# Nanobody mutants against ribosomal protein uL22

The target was large ribosomal subunit protein uL22 from Spirochaetota.

Target sequence: MEAKKGYKAFAKNLPMSPFKIRPIADNIRRKPYSEAIAILENLPNKGAKFLKKVIQSAAANALNQNNMLDEDSLYIKELMVDGGPIQKRMWPRSRGRADRLLKRSSHISVVVEEIGAGE

Starting nanobody, numbered sequentially along the chain: QVQLQESGGGLVQAGGSLRLSCVASGRPLSELVNVWFRQAPGKERKFVAAIWRSWIRYAESVKGRFTISRDNAKNTVHLQMNSLKPEDTAVYYCHSLDLDTHEHYWGKGTQVTVSS

Computed backbone of the complex, before any changes:
Amino acid sequence: MEAKKGYKAFAKNLPMSPFKIRPIADNIRRKPYSEAIAILENLPNKGAKFLKKVIQSAAANALNQNNMLDEDSLYIKELMVDGGPIQKRMWPRSRGRADRLLKRSSHISVVVEEIGAGE
Amino acid sequence: QVQLQESGGGLVQAGGSLRLSCVASGRPLSELVNVWFRQAPGKERKFVAAIWRSWIRYAESVKGRFTISRDNAKNTVHLQMNSLKPEDTAVYYCHSLDLDTHEHYWGKGTQVTVSS
């Protein structure tokens, strides 16, 4: 068995809107692994932290399945950000008012692949 | 279609230097990730170095001794190998990856032998 295939990771129900994560994902999609991580480490927001964790999990899965891999030989083959469940919340505002807020969630899936996998 | 041809391999004594070249045809190498792998007899192929735009990475075993570079005018990737050790003995392969299409291209390899 084992034609080449990517190494995967998935995060469900992240407490952040996919609209906030997708622009970050677009910037790192289809890059070498270490470049994507470097970009994410320079971004201070939670969306970058979520993406970093999922991508690092995929790389860890790769190293666990093949301990001869070098992490610097991985690239991001696929990166998808989907909408998850939406929750309605009451949010207090100043001046004694409360608003209804939509609490969106996200799912992130990632596939990393070895740069040399296409033989 | 991309065709890759390595050159510059040979026999060298420990402590010596070699410069490998990989010439490409079909597409500019500047559009691709350009990678050197090596394979010692009876071992799996291992990552050595990669270059993509300004991103450059080395395997830990070669850091400080090997330098990867690209000459866009000649559509060539180089691997400068200094302070060579017998452990560096292997067939060295040039590899290119299109990050958008996931297409992979391989050269046929060049033998590097480091004697003591």

All structures were modelled, and every gain, loss or tie in binding was a prediction rather than a measurement.

## 1. W55L

The W55L mutant was far inferior to the starting design by the score. Trp55, in the binder's CDR2, had rested against target Pro32 and Glu35 and hydrogen-bonded to Ser34. With leucine, the complex could not be modelled reliably. Leucine is hydrophobic but has neither a broad ring nor a hydrogen-bond donor in its side chain, and either loss may have mattered.

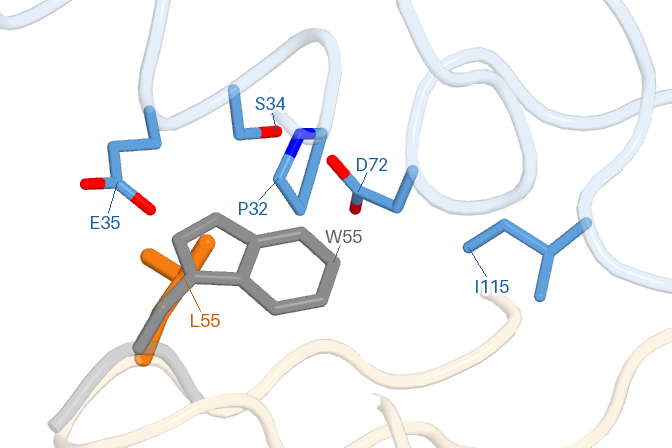
W55L near target Pro32, Ser34 and Glu35, with the old side chain gray, the new one orange and target residues blue. Each close-up shows one of several predicted models, with close polar atoms joined by dashes; only those that persist from model to model count as bonds in the text.

## 2. R57W and L99D

Combining R57W with L99D gave a far inferior score. Binder Arg57, in CDR2, had formed a salt bridge with target Asp72 and a hydrogen bond with Ser34, while Leu99, in CDR3, lay against target Arg30, Lys31 and Tyr75. The mutant had no dependable placement. It gave up both a charge pair and a hydrophobic contact, so neither mutation could be blamed individually.

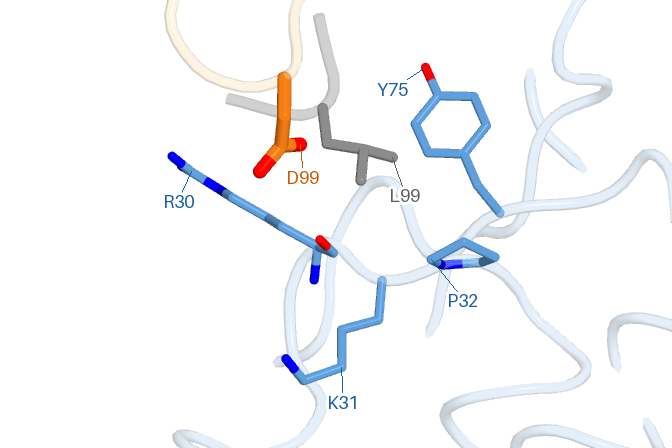
L99D laid onto the earlier design's pose, beside target Arg30, Lys31 and Tyr75.

## 3. W55S

By the score, W55S was inferior to the best design so far, still the starting sequence. Serine can form hydrogen bonds, but is probably too short to replace the binder tryptophan's contacts with target Pro32, Ser34 and Glu35, and the binding mode became uncertain. The contacts did not explain why it cost less than leucine.

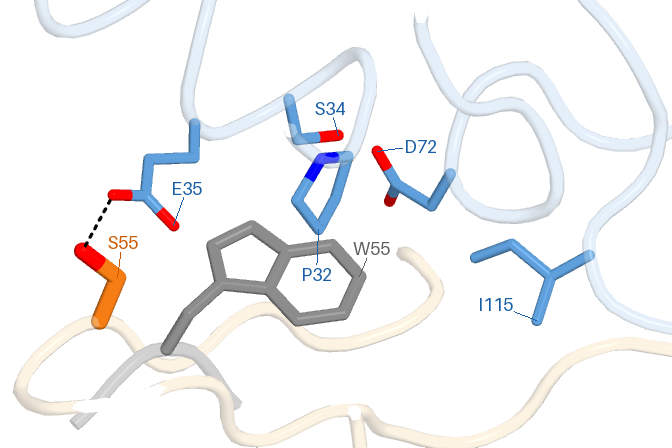
W55S beside target Pro32, Ser34 and Glu35.

## 4. L99E

On its own, L99E produced a far inferior score, and no trustworthy complex emerged. An acid might seem suited to target Arg30 and Lys31, but those side chains also have long hydrocarbon stems. Together with target Tyr75, they probably offered binder Leu99 a nonpolar surface where a carboxylate would be costly to bury.

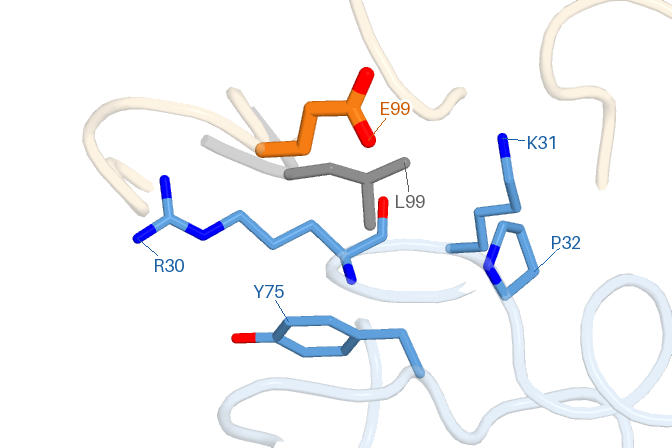
L99E superimposed on the earlier design's pose, with target Arg30, Lys31 and Tyr75.

## 5. L99P

The score also placed L99P far below the best design so far. Its position on the target was unresolved. Proline is nonpolar, but it lacks the reach that brought binder Leu99 to target Arg30, Lys31 and Tyr75, and its constrained backbone may have distorted CDR3.

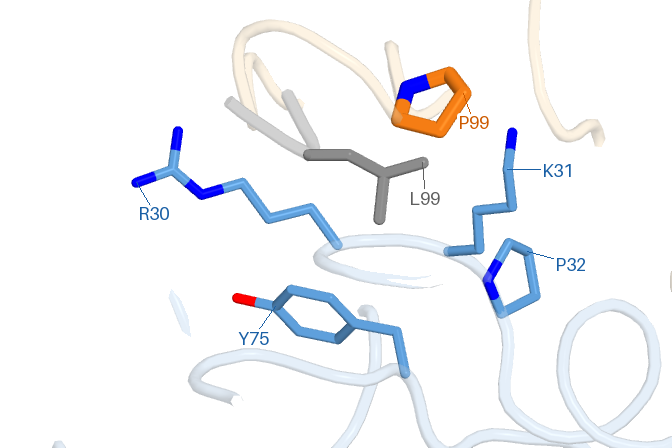
L99P among target Arg30, Lys31, Pro32 and Tyr75.

## 6. L32Y and H102D

The mutant carrying L32Y and H102D was inferior by the score and could not be placed with confidence. Binder Leu32, in CDR1, had made no consistent target contact. His102, in CDR3, had touched target Lys77 and hydrogen-bonded to its backbone. Aspartate offered a complementary charge, but any benefit was either absent or outweighed by the larger residue in CDR1.

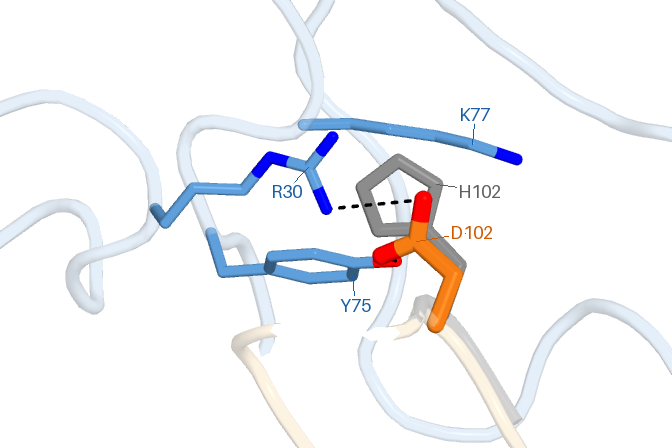
H102D near target Arg30, Tyr75 and Lys77.

## 7. R57Y and H104L

R57Y together with H104L proved far inferior by the score. Binder His104, in CDR3, had hydrogen-bonded to the backbone of target Ile115 and lain along Ala117 and Gly118. A leucine side chain cannot make that bond, and tyrosine cannot reproduce binder Arg57's salt bridge to target Asp72. Either loss could have left the model without a convincing interface.

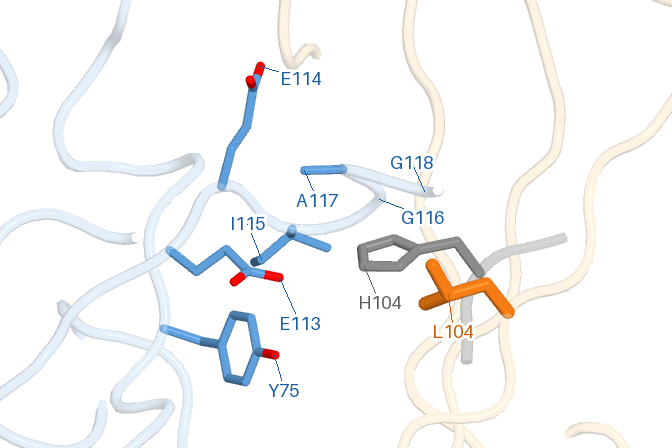
H104L alongside the target segment from Glu113 to Gly118.

## 8. V33L and L97Y

A far inferior score followed the pairing of V33L and L97Y. Binder Val33, in CDR1, had only grazed target Ile115, while Leu97, in CDR3, sat against Tyr75 and Ile115. Enlarging two side chains beside the same isoleucine may have crowded it, although the predicted complex was too uncertain to show this.

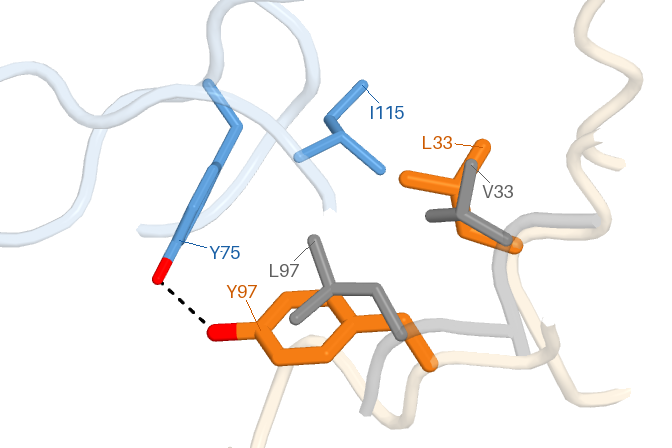
L97Y and V33L near target Tyr75 and Ile115.

## 9. R57K and L99F

With R57K and L99F, the mutant was far inferior by the score and lacked a well-defined binding mode. Lysine kept the charge of binder Arg57 but lost the branched head that bridged target Ser34 and Asp72. Phenylalanine kept position 99 hydrophobic, but its rigid ring may have fitted poorly against target Arg30, Lys31 and Tyr75. The two effects could not be separated.

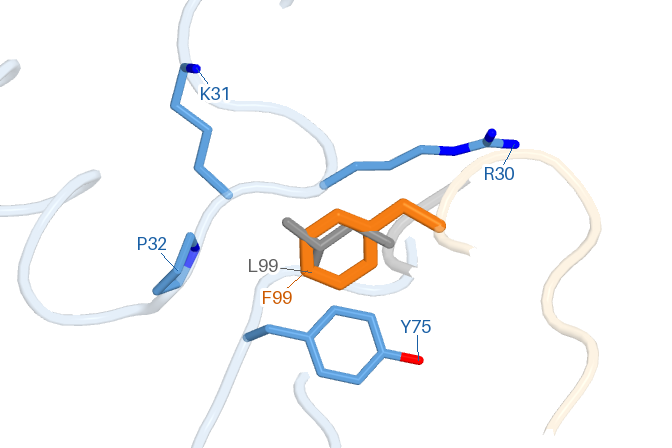
L99F beside target Arg30, Lys31 and Tyr75.

## 10. D100Q and H102S

The CDR3 mutations D100Q and H102S made the design superior by the score, and both were carried forward in the new best design so far. Binder Asp100 had only brushed target Arg30, whereas Gln100 settled against it. Ser102 traded histidine's contacts with target Lys77 for hydrogen bonds to Arg30 and Tyr75.

The backbone of binder Leu99 also gained a hydrogen bond to Arg30, though Leu99 lost contact with target Lys31. Binder Arg53 was no longer close to the like-charged Lys31. The pair probably helped by organizing neutral polar groups around Arg30, but neither mutation was tested alone.

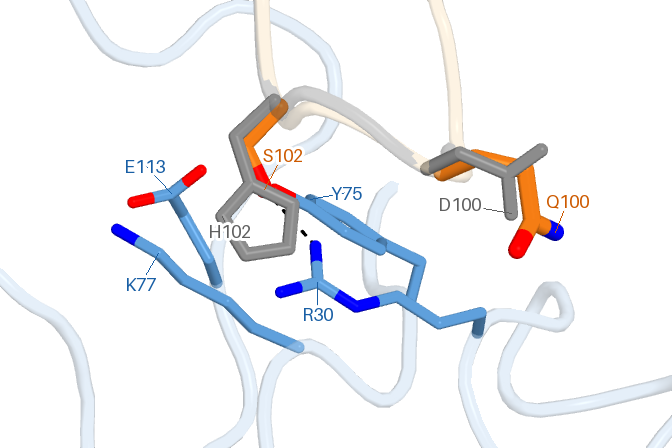
H102S and D100Q near target Arg30, Tyr75 and Lys77.

## 11. W52Y and Q100D

Introducing W52Y while reverting Q100D yielded a mutant far inferior by the score to the best design so far. Binder Trp52, in CDR2, had rested on target Pro32, and Gln100 on Arg30. No reliable arrangement remained. Aspartate had been compatible with the starting interface, which cast some suspicion on the smaller ring, but the reversion may also have contributed.

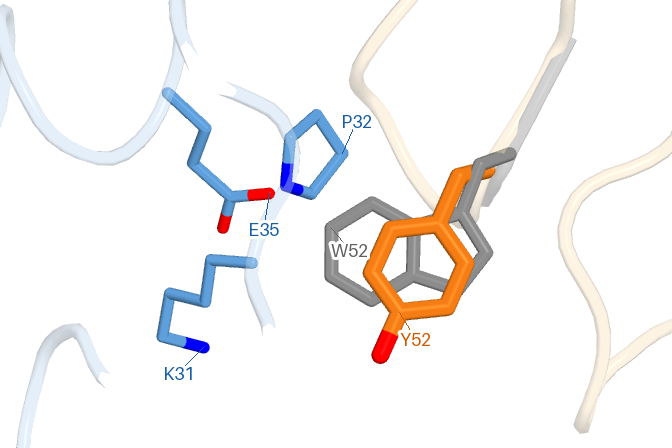
W52Y beside target Lys31, Pro32 and Glu35.

## 12. W55L

Repeated on the best design so far, W55L again scored as far inferior. Binder Trp55 had still been contacting target Pro32, Ser34 and Glu35, and without it the placement was again doubtful. The new CDR3 contacts apparently could not compensate for this CDR2 anchor.

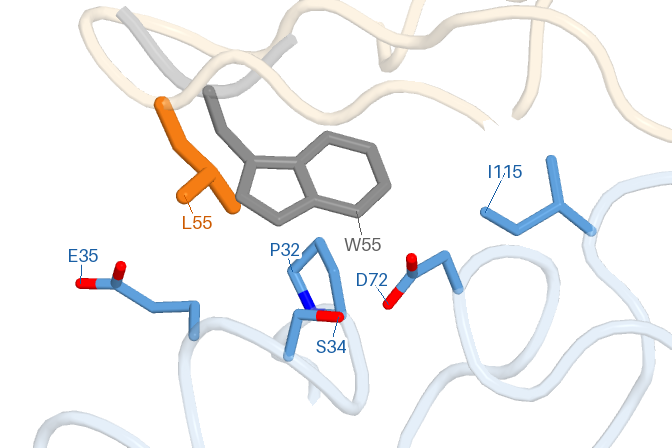
W55L with target Pro32, Ser34, Glu35 and Asp72.

## 13. W52F

The single mutation W52F was inferior by the score. Binder Phe52 still lay against target Pro32, as tryptophan had, so the contacts alone did not explain the decline. Aromatic faces associate well with proline rings, and the larger indole may simply have covered this one better.

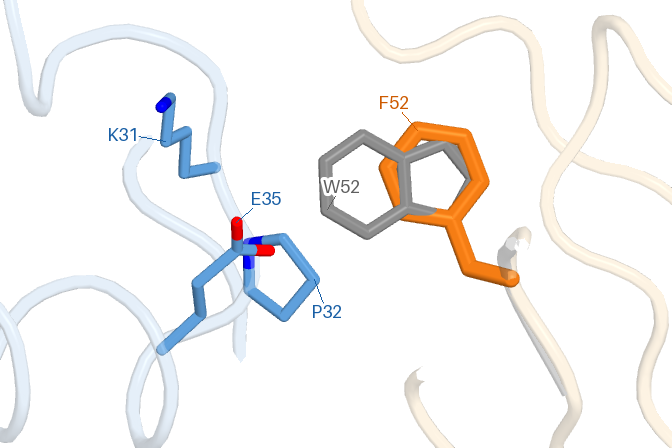
W52F near target Lys31, Pro32 and Glu35.

## 14. R57K and A59K

Two CDR2 mutations, R57K and A59K, left the design inferior by the score. Binder Lys57 still touched target Asp72, but both the salt bridge and the hydrogen bond to Ser34 were gone. Lys59, like the alanine before it, made only marginal contact with target Asp70. The lost bonds were the likelier cause, suggesting that arginine's geometry mattered as well as its charge.

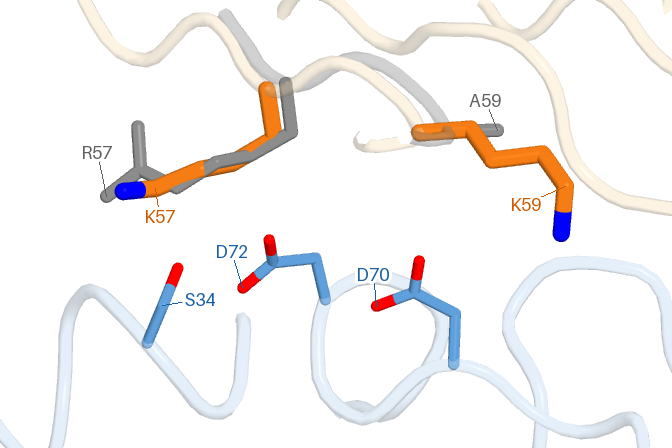
R57K and A59K near target Ser34, Asp70 and Asp72.

## 15. A59L

A59L was roughly level with the best design so far by the score and was not retained. Binder Ala59's faint contact with target Asp70 gave way to no persistent contact, and framework Lys46 lost touch with target Met68. Position 59 appeared peripheral, with little to gain from hydrophobic bulk.

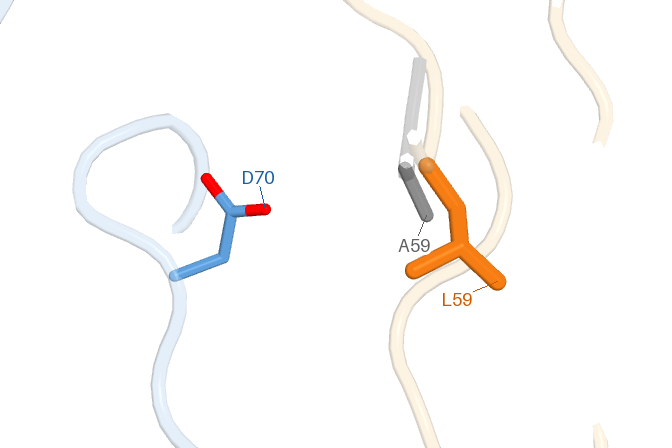
A59L with target Asp70.

## 16. H104Q

By the score, H104Q was superior, and this mutant became the best design so far. Binder His104 had hydrogen-bonded to the backbone of target Ile115 and touched Gly116 and Ala117. Gln104 instead bonded to the backbones of Gly116 and Ala117, while still lying against Gly116. Its flexible amide, both donor and acceptor, probably suited these exposed peptide groups.

The gain came despite losses elsewhere. Binder Val35 no longer touched target Ile115, His95 lost its hydrogen bond to that residue's backbone, and Lys46 parted from target Met68.

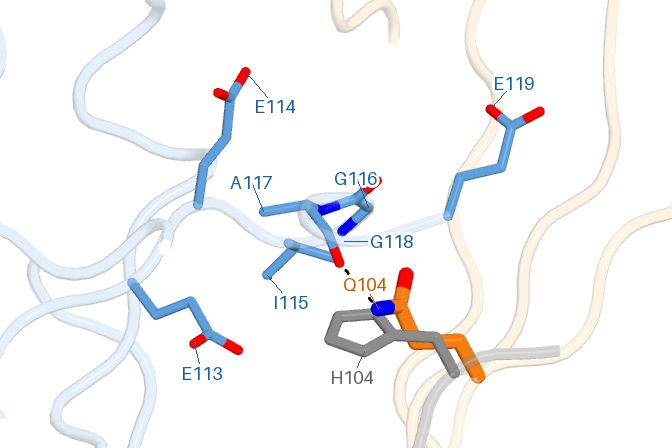
H104Q beside target Ile115, Gly116 and Ala117.

## 17. Y58H and L97R

Adding Y58H and L97R gave a superior score, and both mutations were kept. Binder position 58, in CDR2, only skimmed target Asp72 before and after. Arg97 preserved leucine's contacts with target Tyr75 and Ile115, and added a salt bridge to Glu113 and hydrogen bonds to the backbones of Ile115 and Ala117.

Binder Val33 and His95 gained contact with Ile115, and His95 recovered its hydrogen bond, while Gln104 lost its interactions with target Gly116. Arginine's nonpolar stem and charged tip offered the likelier explanation, although no mutant isolated it from Y58H.

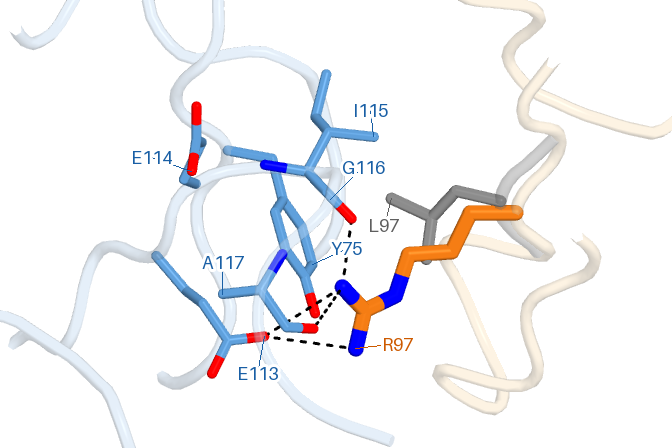
L97R near target Tyr75, Glu113, Ile115 and Ala117.

## The final design

The best design overall carried Y58H, L97R, D100Q, H102S and H104Q. It was far superior to the starting nanobody by the score, and its interface was predicted with confidence.

Final sequence: QVQLQESGGGLVQAGGSLRLSCVASGRPLSELVNVWFRQAPGKERKFVAAIWRSWIRHAESVKGRFTISRDNAKNTVHLQMNSLKPEDTAVYYCHSRDLQTSEQYWGKGTQVTVSS

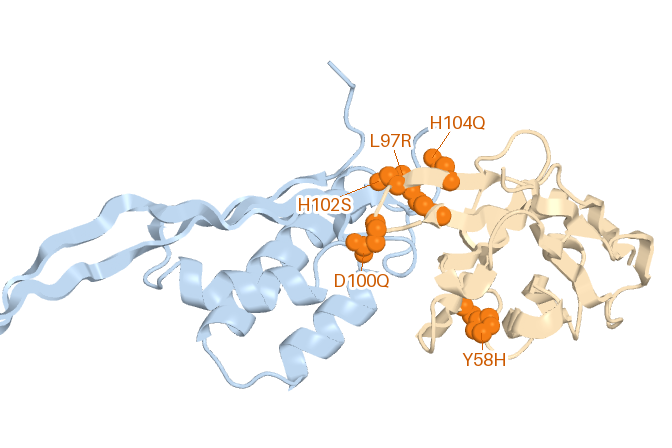
The final complex, with the target pale blue, the binder pale orange and the side chains that differ from the start as orange spheres.

## What the predictions favored on this target

In CDR2, the predictions favored tryptophans at binder positions 52 and 55, covering target Pro32 and its neighbors, and arginine at 57, bridging target Ser34 and Asp72. Smaller side chains at 52 and 55 were disfavored, as was every mutant that replaced Arg57, though each of those carried a second mutation.

In CDR3, they favored leucine at 99 against target Lys31, Pro32 and Tyr75. Neutral polar residues at 100 and 102 suited the surface around target Arg30, with the evidence applying to Gln100 and Ser102 as a pair. Along the target's C-terminal stretch, the preferred side chains could bond to exposed backbone: His95, Gln104 and Arg97, the last also reaching target Glu113. Framework Phe37, Phe47 and Trp106 supplied further contacts but were never varied.

The predictions argued against acids or proline at binder position 99 and, less conclusively, against phenylalanine there, leucine at 104, or tyrosine at 97 combined with leucine at 33. Placing an opposite charge near a charged target residue was not enough. The favored side chains also had the reach and shape to make specific contacts.